Researcher: A tryptophan sits between a tyrosine and an asparagine in a loop of our target, a cyclophilin-like fold protein from Mycobacteriaceae. We start with a 73-residue minibinder.

The target sequence is MTRPVRALQIACSAMLVAACVAPAGRSDTPAPPLRLRVVIGDTTLTGRLFDNATARDLASQLPMTLTFGDLHGVEKGAPLPRKLSVDGMPAGDDPQVGDLGYWAPDGNLVLYYGDVAYWNGIMRIGHLDGDMDALATLSGDFSATVELVG

The starting binder is SEEERERRRRKRLKRLKSAIRNYNFRQEQIDQRLAELESGTEAGQFDIAELEAYRDALAEQIAELIREEAAAQ

Predicted starting complex, target first:
């Protein structure tokens, strides 16, 4: 019986079954968001990273100690040692107060503590817990350690 | 009330002026980096075409903020 092509289906089925079994312990439940902290002297800010390519690229390099500077009373930015991936990110975003961001044109990690408008090149990558009073009261440059929690 | 509306307008204008000043600064930084890359002075990890795309988008955004500022005055 040469008309039925069941042998081809059997071969494909065997390969698919083996592939489905190989990743033991995998779940269809989304992984919980990564938690991070930003340590500035005696102050610790905690938050979460979003599930996107830029946030994952940052996470792959943590922990890092970075030097932050202020921009016009609304954000603190720190140059990163290398650019982050922006694969699959929108062209820009409108950050919220408390957001952790990435300024793609200059390769900076950003802590938003004031009102900032939409700009091409802003990537929203996380959000810090609580209010941003600690950032608002810092003057001048400061060193902070950014690290994953857990 | 009319007083509350005027206060909101003044706050919006202050925010627009601050944003325009901030992003003009960022535009100047991109222009400087492009000049360095084109002269061979700065090689960094930045791509000229990528920076030009960001510069062009930023210029359009700044122009829109200026128009919005003029309309709010």

Modeller: Every structure here is computed, and every verdict on binding is a prediction from a modelled interface, not a measurement. Each step is compared with the template, the best design so far. The starting binder has no reliable pose, so its residues have no contacts to assign.

Researcher: What happens to binding when the binder carries Ala19 to Met in helix 1 and Phe46 to Tyr in the connecting loop?

Modeller: Predicted binding stays about level. A longer side chain and an added hydroxyl leave the pose uncertain, and the template stands.

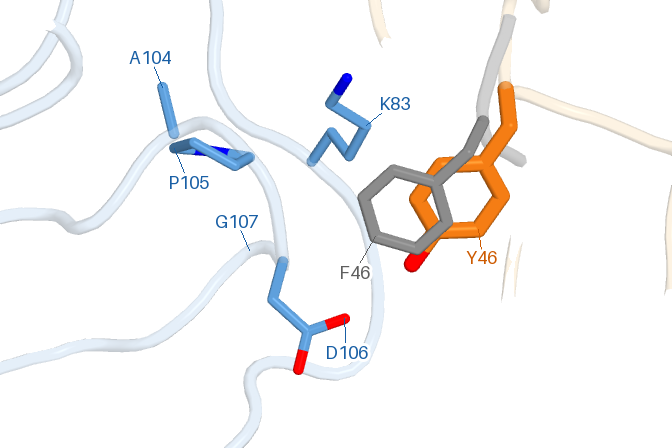
Phe46 to Tyr near target Lys83 and Ala104 to Gly107, with the old side chain gray, the new one orange and target residues blue. The close-ups each come from a single predicted structure, whose polar contacts are dashed; the text counts only contacts that most of the models share.

Researcher: How would you characterise the impact of Ser18 to Glu, in helix 1, with Phe46 to Arg?

Modeller: The modelled bound state is destabilised, so neither is kept. Both add charge, but without a settled pose no contact explains the decline.

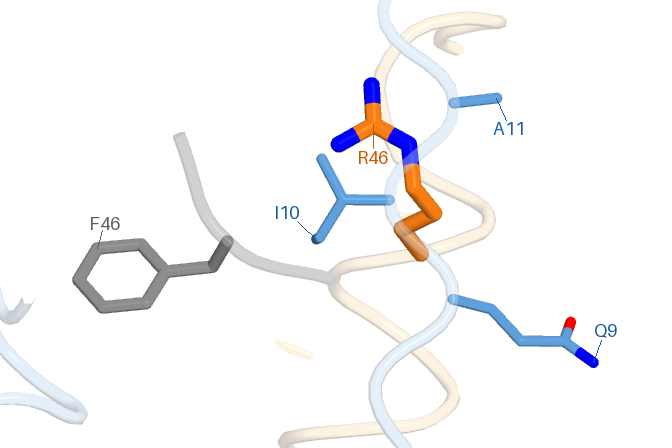
Phe46 to Arg near target Gln9, Ile10 and Ala11, with the old binder overlaid on the new pose.

Researcher: Suppose we introduce Tyr23 to Ala in helix 1 and Tyr54 to Arg in helix 2. What happens?

Modeller: Predicted binding decreases, and the template stays. Removing these aromatic rings may cost packing surface, though the placement remains too uncertain to tell.

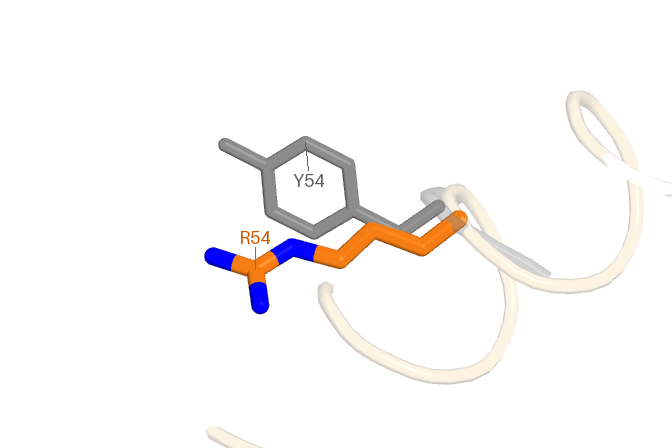
Tyr54 to Arg, with the old binder overlaid on the new pose and no target residue close enough to draw.

Researcher: Does Tyr23 to Trp with Tyr54 to Met cost us anything?

Modeller: Yes, the model loses binding. A larger ring and a flexible hydrophobic chain bring no dependable pose, and both are dropped.

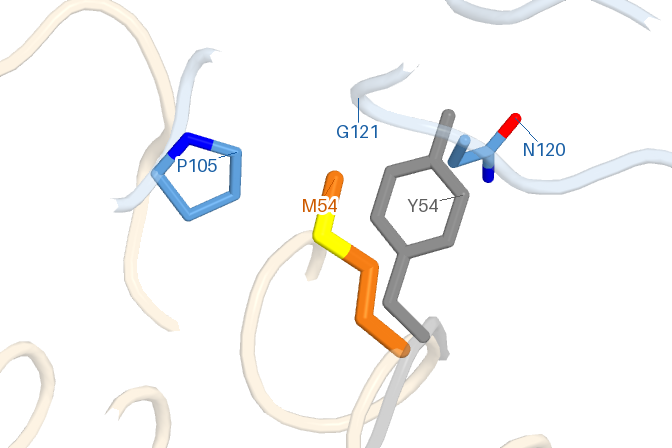
Tyr54 to Met near target Pro105, Asn120 and Gly121, with the old binder overlaid on the new pose.

Researcher: Any benefit from Arg26 to Met in helix 1 and Gln61 to Asp in helix 2?

Modeller: None, the pair is a predicted liability and is set aside. It makes the binder more negative, but the pose is still unresolved, and so is the cause.

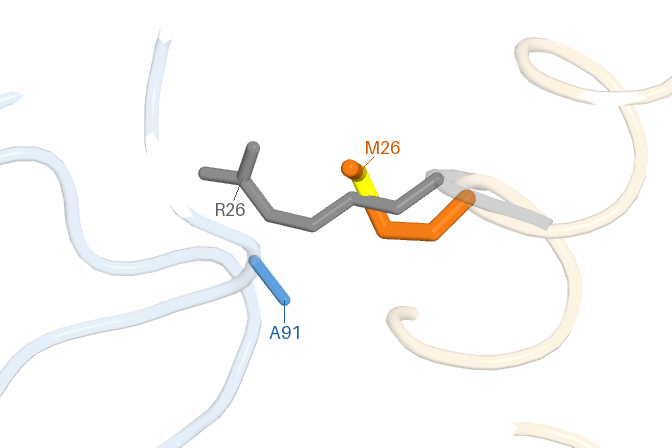
Arg26 to Met near target Ala91, with the old binder overlaid on the new pose.

Researcher: Might Tyr23 to Asn, with Asp47 to Tyr in the loop, make this a weaker binder?

Modeller: Yes, weaker by prediction. Again there is no trustworthy placement to interpret, and the starting design remains the template.

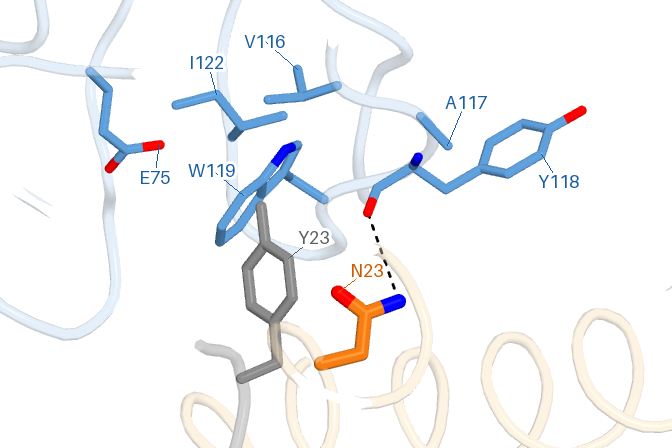
Tyr23 to Asn near target Glu75, Val116 to Trp119 and Ile122.

Researcher: What happens with Arg21 to Glu in helix 1 and Ile62 to Leu in helix 2?

Modeller: Predicted binding improves greatly, a definite pose appears, and this becomes the template. Yet Glu21 only grazes the target's His72, and Leu62 has no consistent contact, so their contacts hardly explain it. Reversing a charge in an arginine-rich helix may help, as may leucine's greater liking for helices, but neither swap is tested alone.

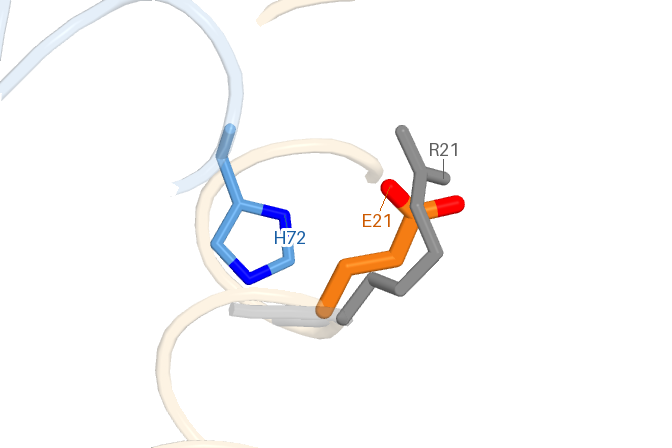
Arg21 to Glu beside target His72.

Researcher: How do Phe25 to Trp and Gln61 to Arg affect the bound state? In helix 1, Phe25 rests on target Leu71 and His72. Gln61 lies against target Tyr118 and Trp119 and hydrogen-bonds to the backbone of Tyr118 and Asn120.

Modeller: The modelled complex is stabilised, and both carry forward. Trp25 keeps the old contacts and also reaches target Glu75. Arg61 retains the Tyr118 backbone bond and the Trp119 packing, while binder Phe46 picks up target Gly107. The broader indole plausibly covers more surface, and arginine suits an aromatic neighbour, but the credit is shared.

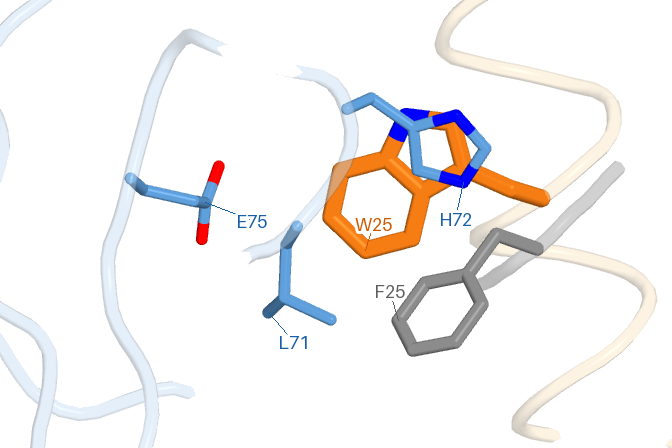
Phe25 to Trp with target Leu71, His72 and Glu75.

Researcher: Suppose we introduce Tyr23 to Phe alone. That tyrosine sits against the target's Trp119.

Modeller: Predicted binding increases, giving a new template. Phe23 keeps the same partner, which suggests that the ring does the work and the hydroxyl is unhelpful there. Elsewhere, binder Gln29 gains a hydrogen bond to target Asp106, Arg33 loses its bond to that residue's backbone, and Phe46 leaves Gly107.

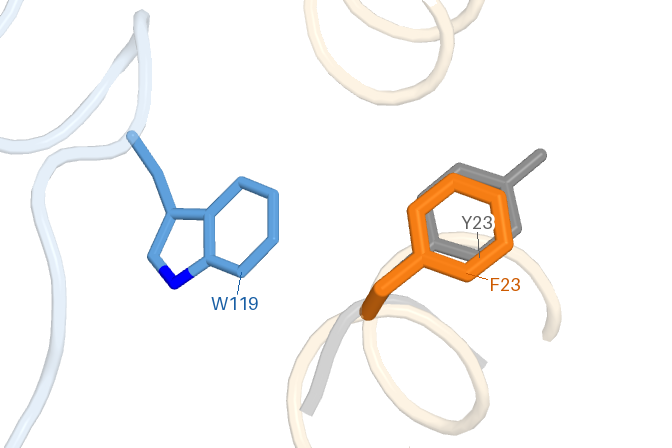
Tyr23 to Phe beside target Trp119.

Researcher: Do Arg15 to Lys and Leu58 to Asn cost anything? Arg15, in helix 1, forms a salt bridge with target Asp115, and Leu58, in helix 2, leans on target Trp119.

Modeller: Yes, a great deal of predicted binding is lost, so the template stays. Asn58 still meets Trp119 and adds hydrogen bonds to the side chain and backbone of target Asn120. But Lys15 holds no lasting contact, and binder Gln29 lets go of Asp106. Lysine keeps the charge, yet may lack the reach and forked geometry that the bridge needs.

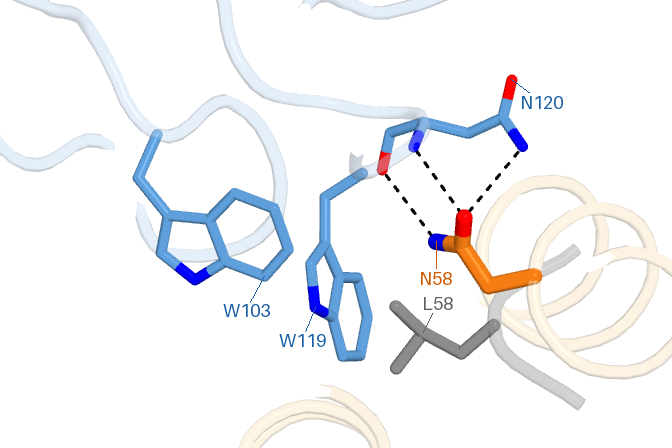
Leu58 to Asn with target Trp103, Trp119 and Asn120.

Researcher: Any benefit from Leu58 to Asn paired instead with Lys17 to Glu? Lys17, in helix 1, has no regular target partner.

Modeller: Yes, a predicted benefit, and both join the template. Asn58 again packs against Trp119 and Asn120 and makes those hydrogen bonds, and binder Leu62 now reaches Trp119. Glu17 stays off the target. An amide seems well matched to this polar loop edge, which points to the Arg15 swap as the likely problem in the previous step.

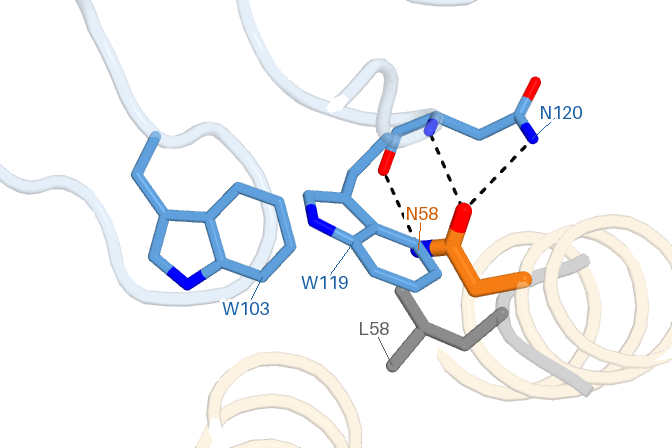
Leu58 to Asn, in its pairing with Lys17 to Glu, among target Trp103, Trp119 and Asn120.

Researcher: Might Ile30 to Val and Tyr54 to Thr weaken the binder? Ile30, in helix 1, touches target Pro105, while Tyr54 covers target Ala104, Pro105, Asn120 and Gly121.

Modeller: Yes, it is predicted to be much weaker, and neither stays. Val30 only brushes target Trp103, and Thr54 keeps just Asn120. Hydrogen bonds from binder Gln29 to Trp103 and from Asn58 to the Asn120 side chain also go. Both smaller residues abandon Pro105, probably leaving its nonpolar ring poorly covered.

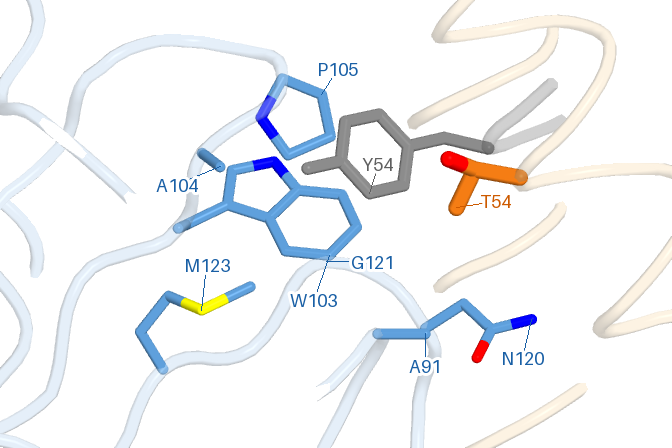
Tyr54 to Thr near target Trp103, Ala104, Pro105, Asn120 and Gly121.

Researcher: What happens with Trp25 to Arg and Asn58 to Gln? Trp25 lies on target Leu71, His72 and Glu75, and Asn58 has its contacts with Trp119 and Asn120.

Modeller: Predicted binding deteriorates sharply, and the template is unchanged. The binder adopts a different pose, with Arg25 forming a salt bridge to target Asp141 and Gln58 hydrogen-bonding to His72. Losing the indole, lengthening the amide, or both may undo the original fit, and the new polar contacts evidently do not compensate.

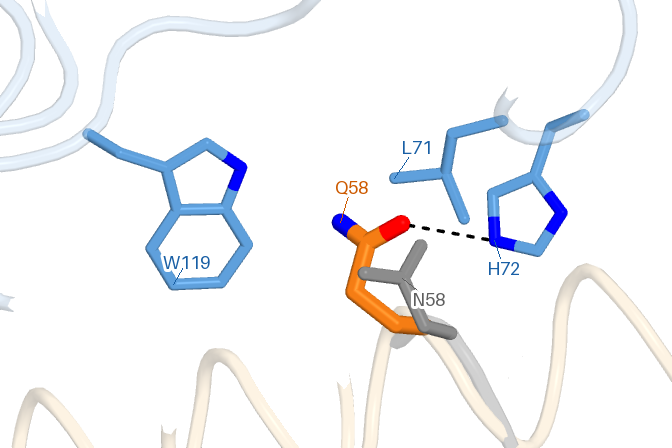
Asn58 to Gln near target Leu71, His72 and Trp119, with the old binder overlaid on the new pose.

Researcher: How would you characterise Ile20 to Lys with Tyr54 to Ile? Ile20, in helix 1, makes no persistent target contact, and Tyr54 still spans Ala104, Pro105, Asn120 and Gly121.

Modeller: The computed bound state is stabilised, and the template takes both. Lys20 remains clear of the target, while Ile54 keeps Pro105 and Asn120. Helix 1 rearranges its contacts: Asn22 hydrogen-bonds to target Glu75, Arg26 meets Ile122, and Trp25 trades His72 and Glu75 for Trp103, to which Gln29 loses its bond. Unlike threonine, isoleucine may be large and nonpolar enough to cover Pro105, though Lys20 could contribute too.

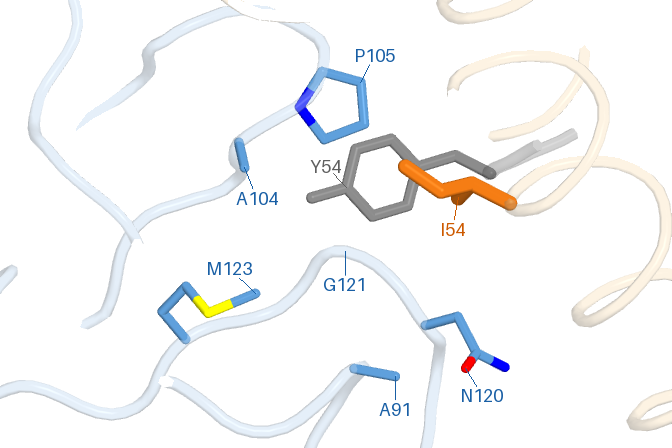
Tyr54 to Ile near target Ala104, Pro105, Asn120 and Gly121.

Researcher: Suppose we introduce Arg26 to Ile and Ile30 to Thr. Arg26 has a salt bridge to target Glu75 and lies against Trp103, Trp119 and Ile122. Ile30 contacts Trp103 and Pro105.

Modeller: Predicted binding decreases steeply, so both are discarded. Ile26 keeps the tryptophans but loses Glu75 and Ile122, and Thr30 scarcely reaches Trp103. Binder Asn22 also loses its hydrogen bonds to Glu75 and Trp119. Arginine probably fits because it offers a long chain for packing and a charged tip, while threonine looks too small and polar for position 30.

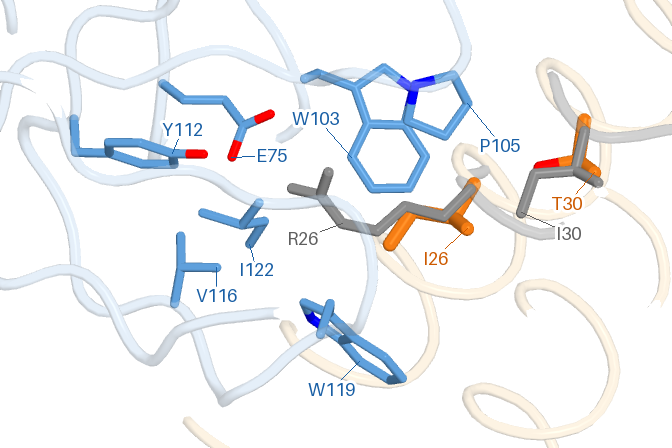
Arg26 to Ile and Ile30 to Thr with target Glu75, Trp103, Pro105, Trp119 and Ile122.

Researcher: Do Phe23 to Tyr and Leu65 to Val cost anything? Phe23 rests on target Trp119, and Leu65, in helix 2, lightly touches Ala117 and Trp119.

Modeller: Yes, the predicted loss is large, and the template holds. Tyr23 still meets Trp119, but Val65 loses touch with the target. Binder Gln29 gains hydrogen bonds, while the contacts of Asn22 with Glu75, Trp25 with Trp103 and Arg26 with Ile122 disappear. This fits the earlier preference for phenylalanine, although valine, shorter and less suited to helices, may share the blame.

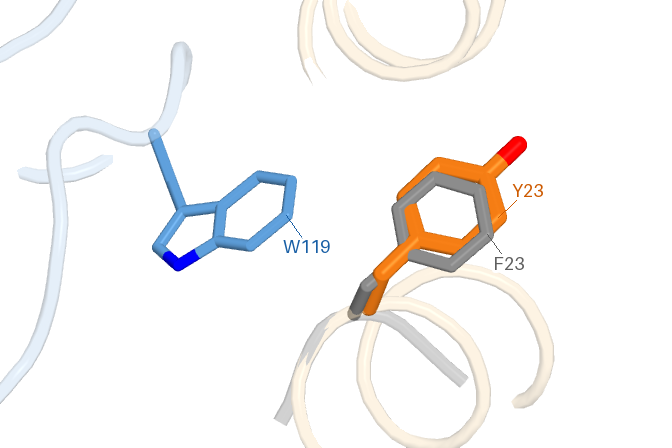
Phe23 to Tyr beside target Trp119.

Researcher: Any benefit from Ile30 to Lys with Ala43 to Ile? Ile30 sits on target Trp103 and Pro105, and Ala43, in the loop, has no stable contact.

Modeller: None, the pair is a major predicted liability. Neither new residue engages the target. Binder Arg15 gains a salt bridge to target Asp94, but Arg26 loses Ile122 and Leu62 loses Trp119. A charged chain probably suits this nonpolar patch poorly, though each swap at position 30 comes with a companion.

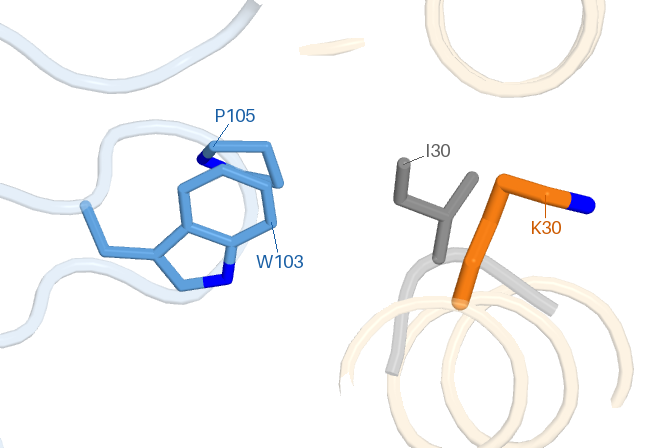
Ile30 to Lys near target Trp103 and Pro105.

Researcher: Which design is best overall?

Modeller: The template carrying Glu17, Lys20, Glu21, Phe23, Trp25, Ile54, Asn58, Arg61 and Leu62. It has a confident modelled interface and is predicted to bind far better than the start.

Its sequence is SEEERERRRRKRLKRLESAKENFNWRQEQIDQRLAELESGTEAGQFDIAELEAIRDANAERLAELIREEAAAQ

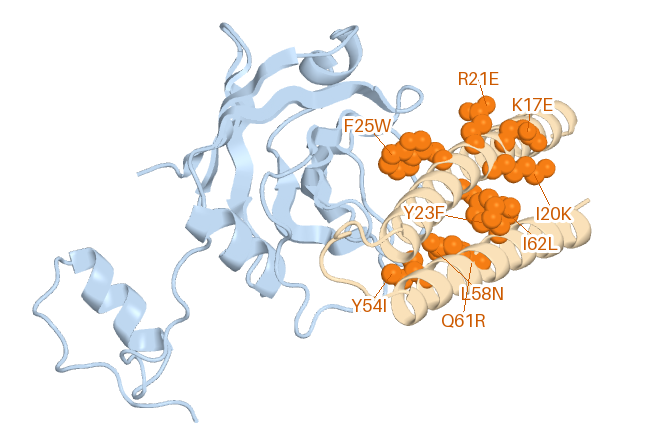
The final complex, with the target pale blue, the binder pale orange and side chains that differ from the start as orange spheres.

Researcher: What does this target want from a binder?

Modeller: The predictions favor surrounding its Trp119 with binder Phe23, Arg26, Asn58, Arg61 and Leu62. Phenylalanine over tyrosine at 23 is the only preference tested in isolation. They also favor substantial nonpolar side chains over target Pro105, supplied by Ile30, Phe46, Leu51 and Ile54, and a broad aromatic at 25 against Leu71 and Trp103.

Around that packing, the favored design pairs Arg15 with target Asp115, Arg26 and Asn22 with Glu75, and Arg33 with Asp106. The short amide of Asn58 bonds to Asn120, and Gln45 to Tyr102 and the Leu84 backbone.

With the caution that these swaps come in pairs, the predictions argue against replacing Arg15, Trp25 or Arg26, lengthening Asn58, shortening Leu65, putting threonine at 54, or making position 30 smaller, polar or charged.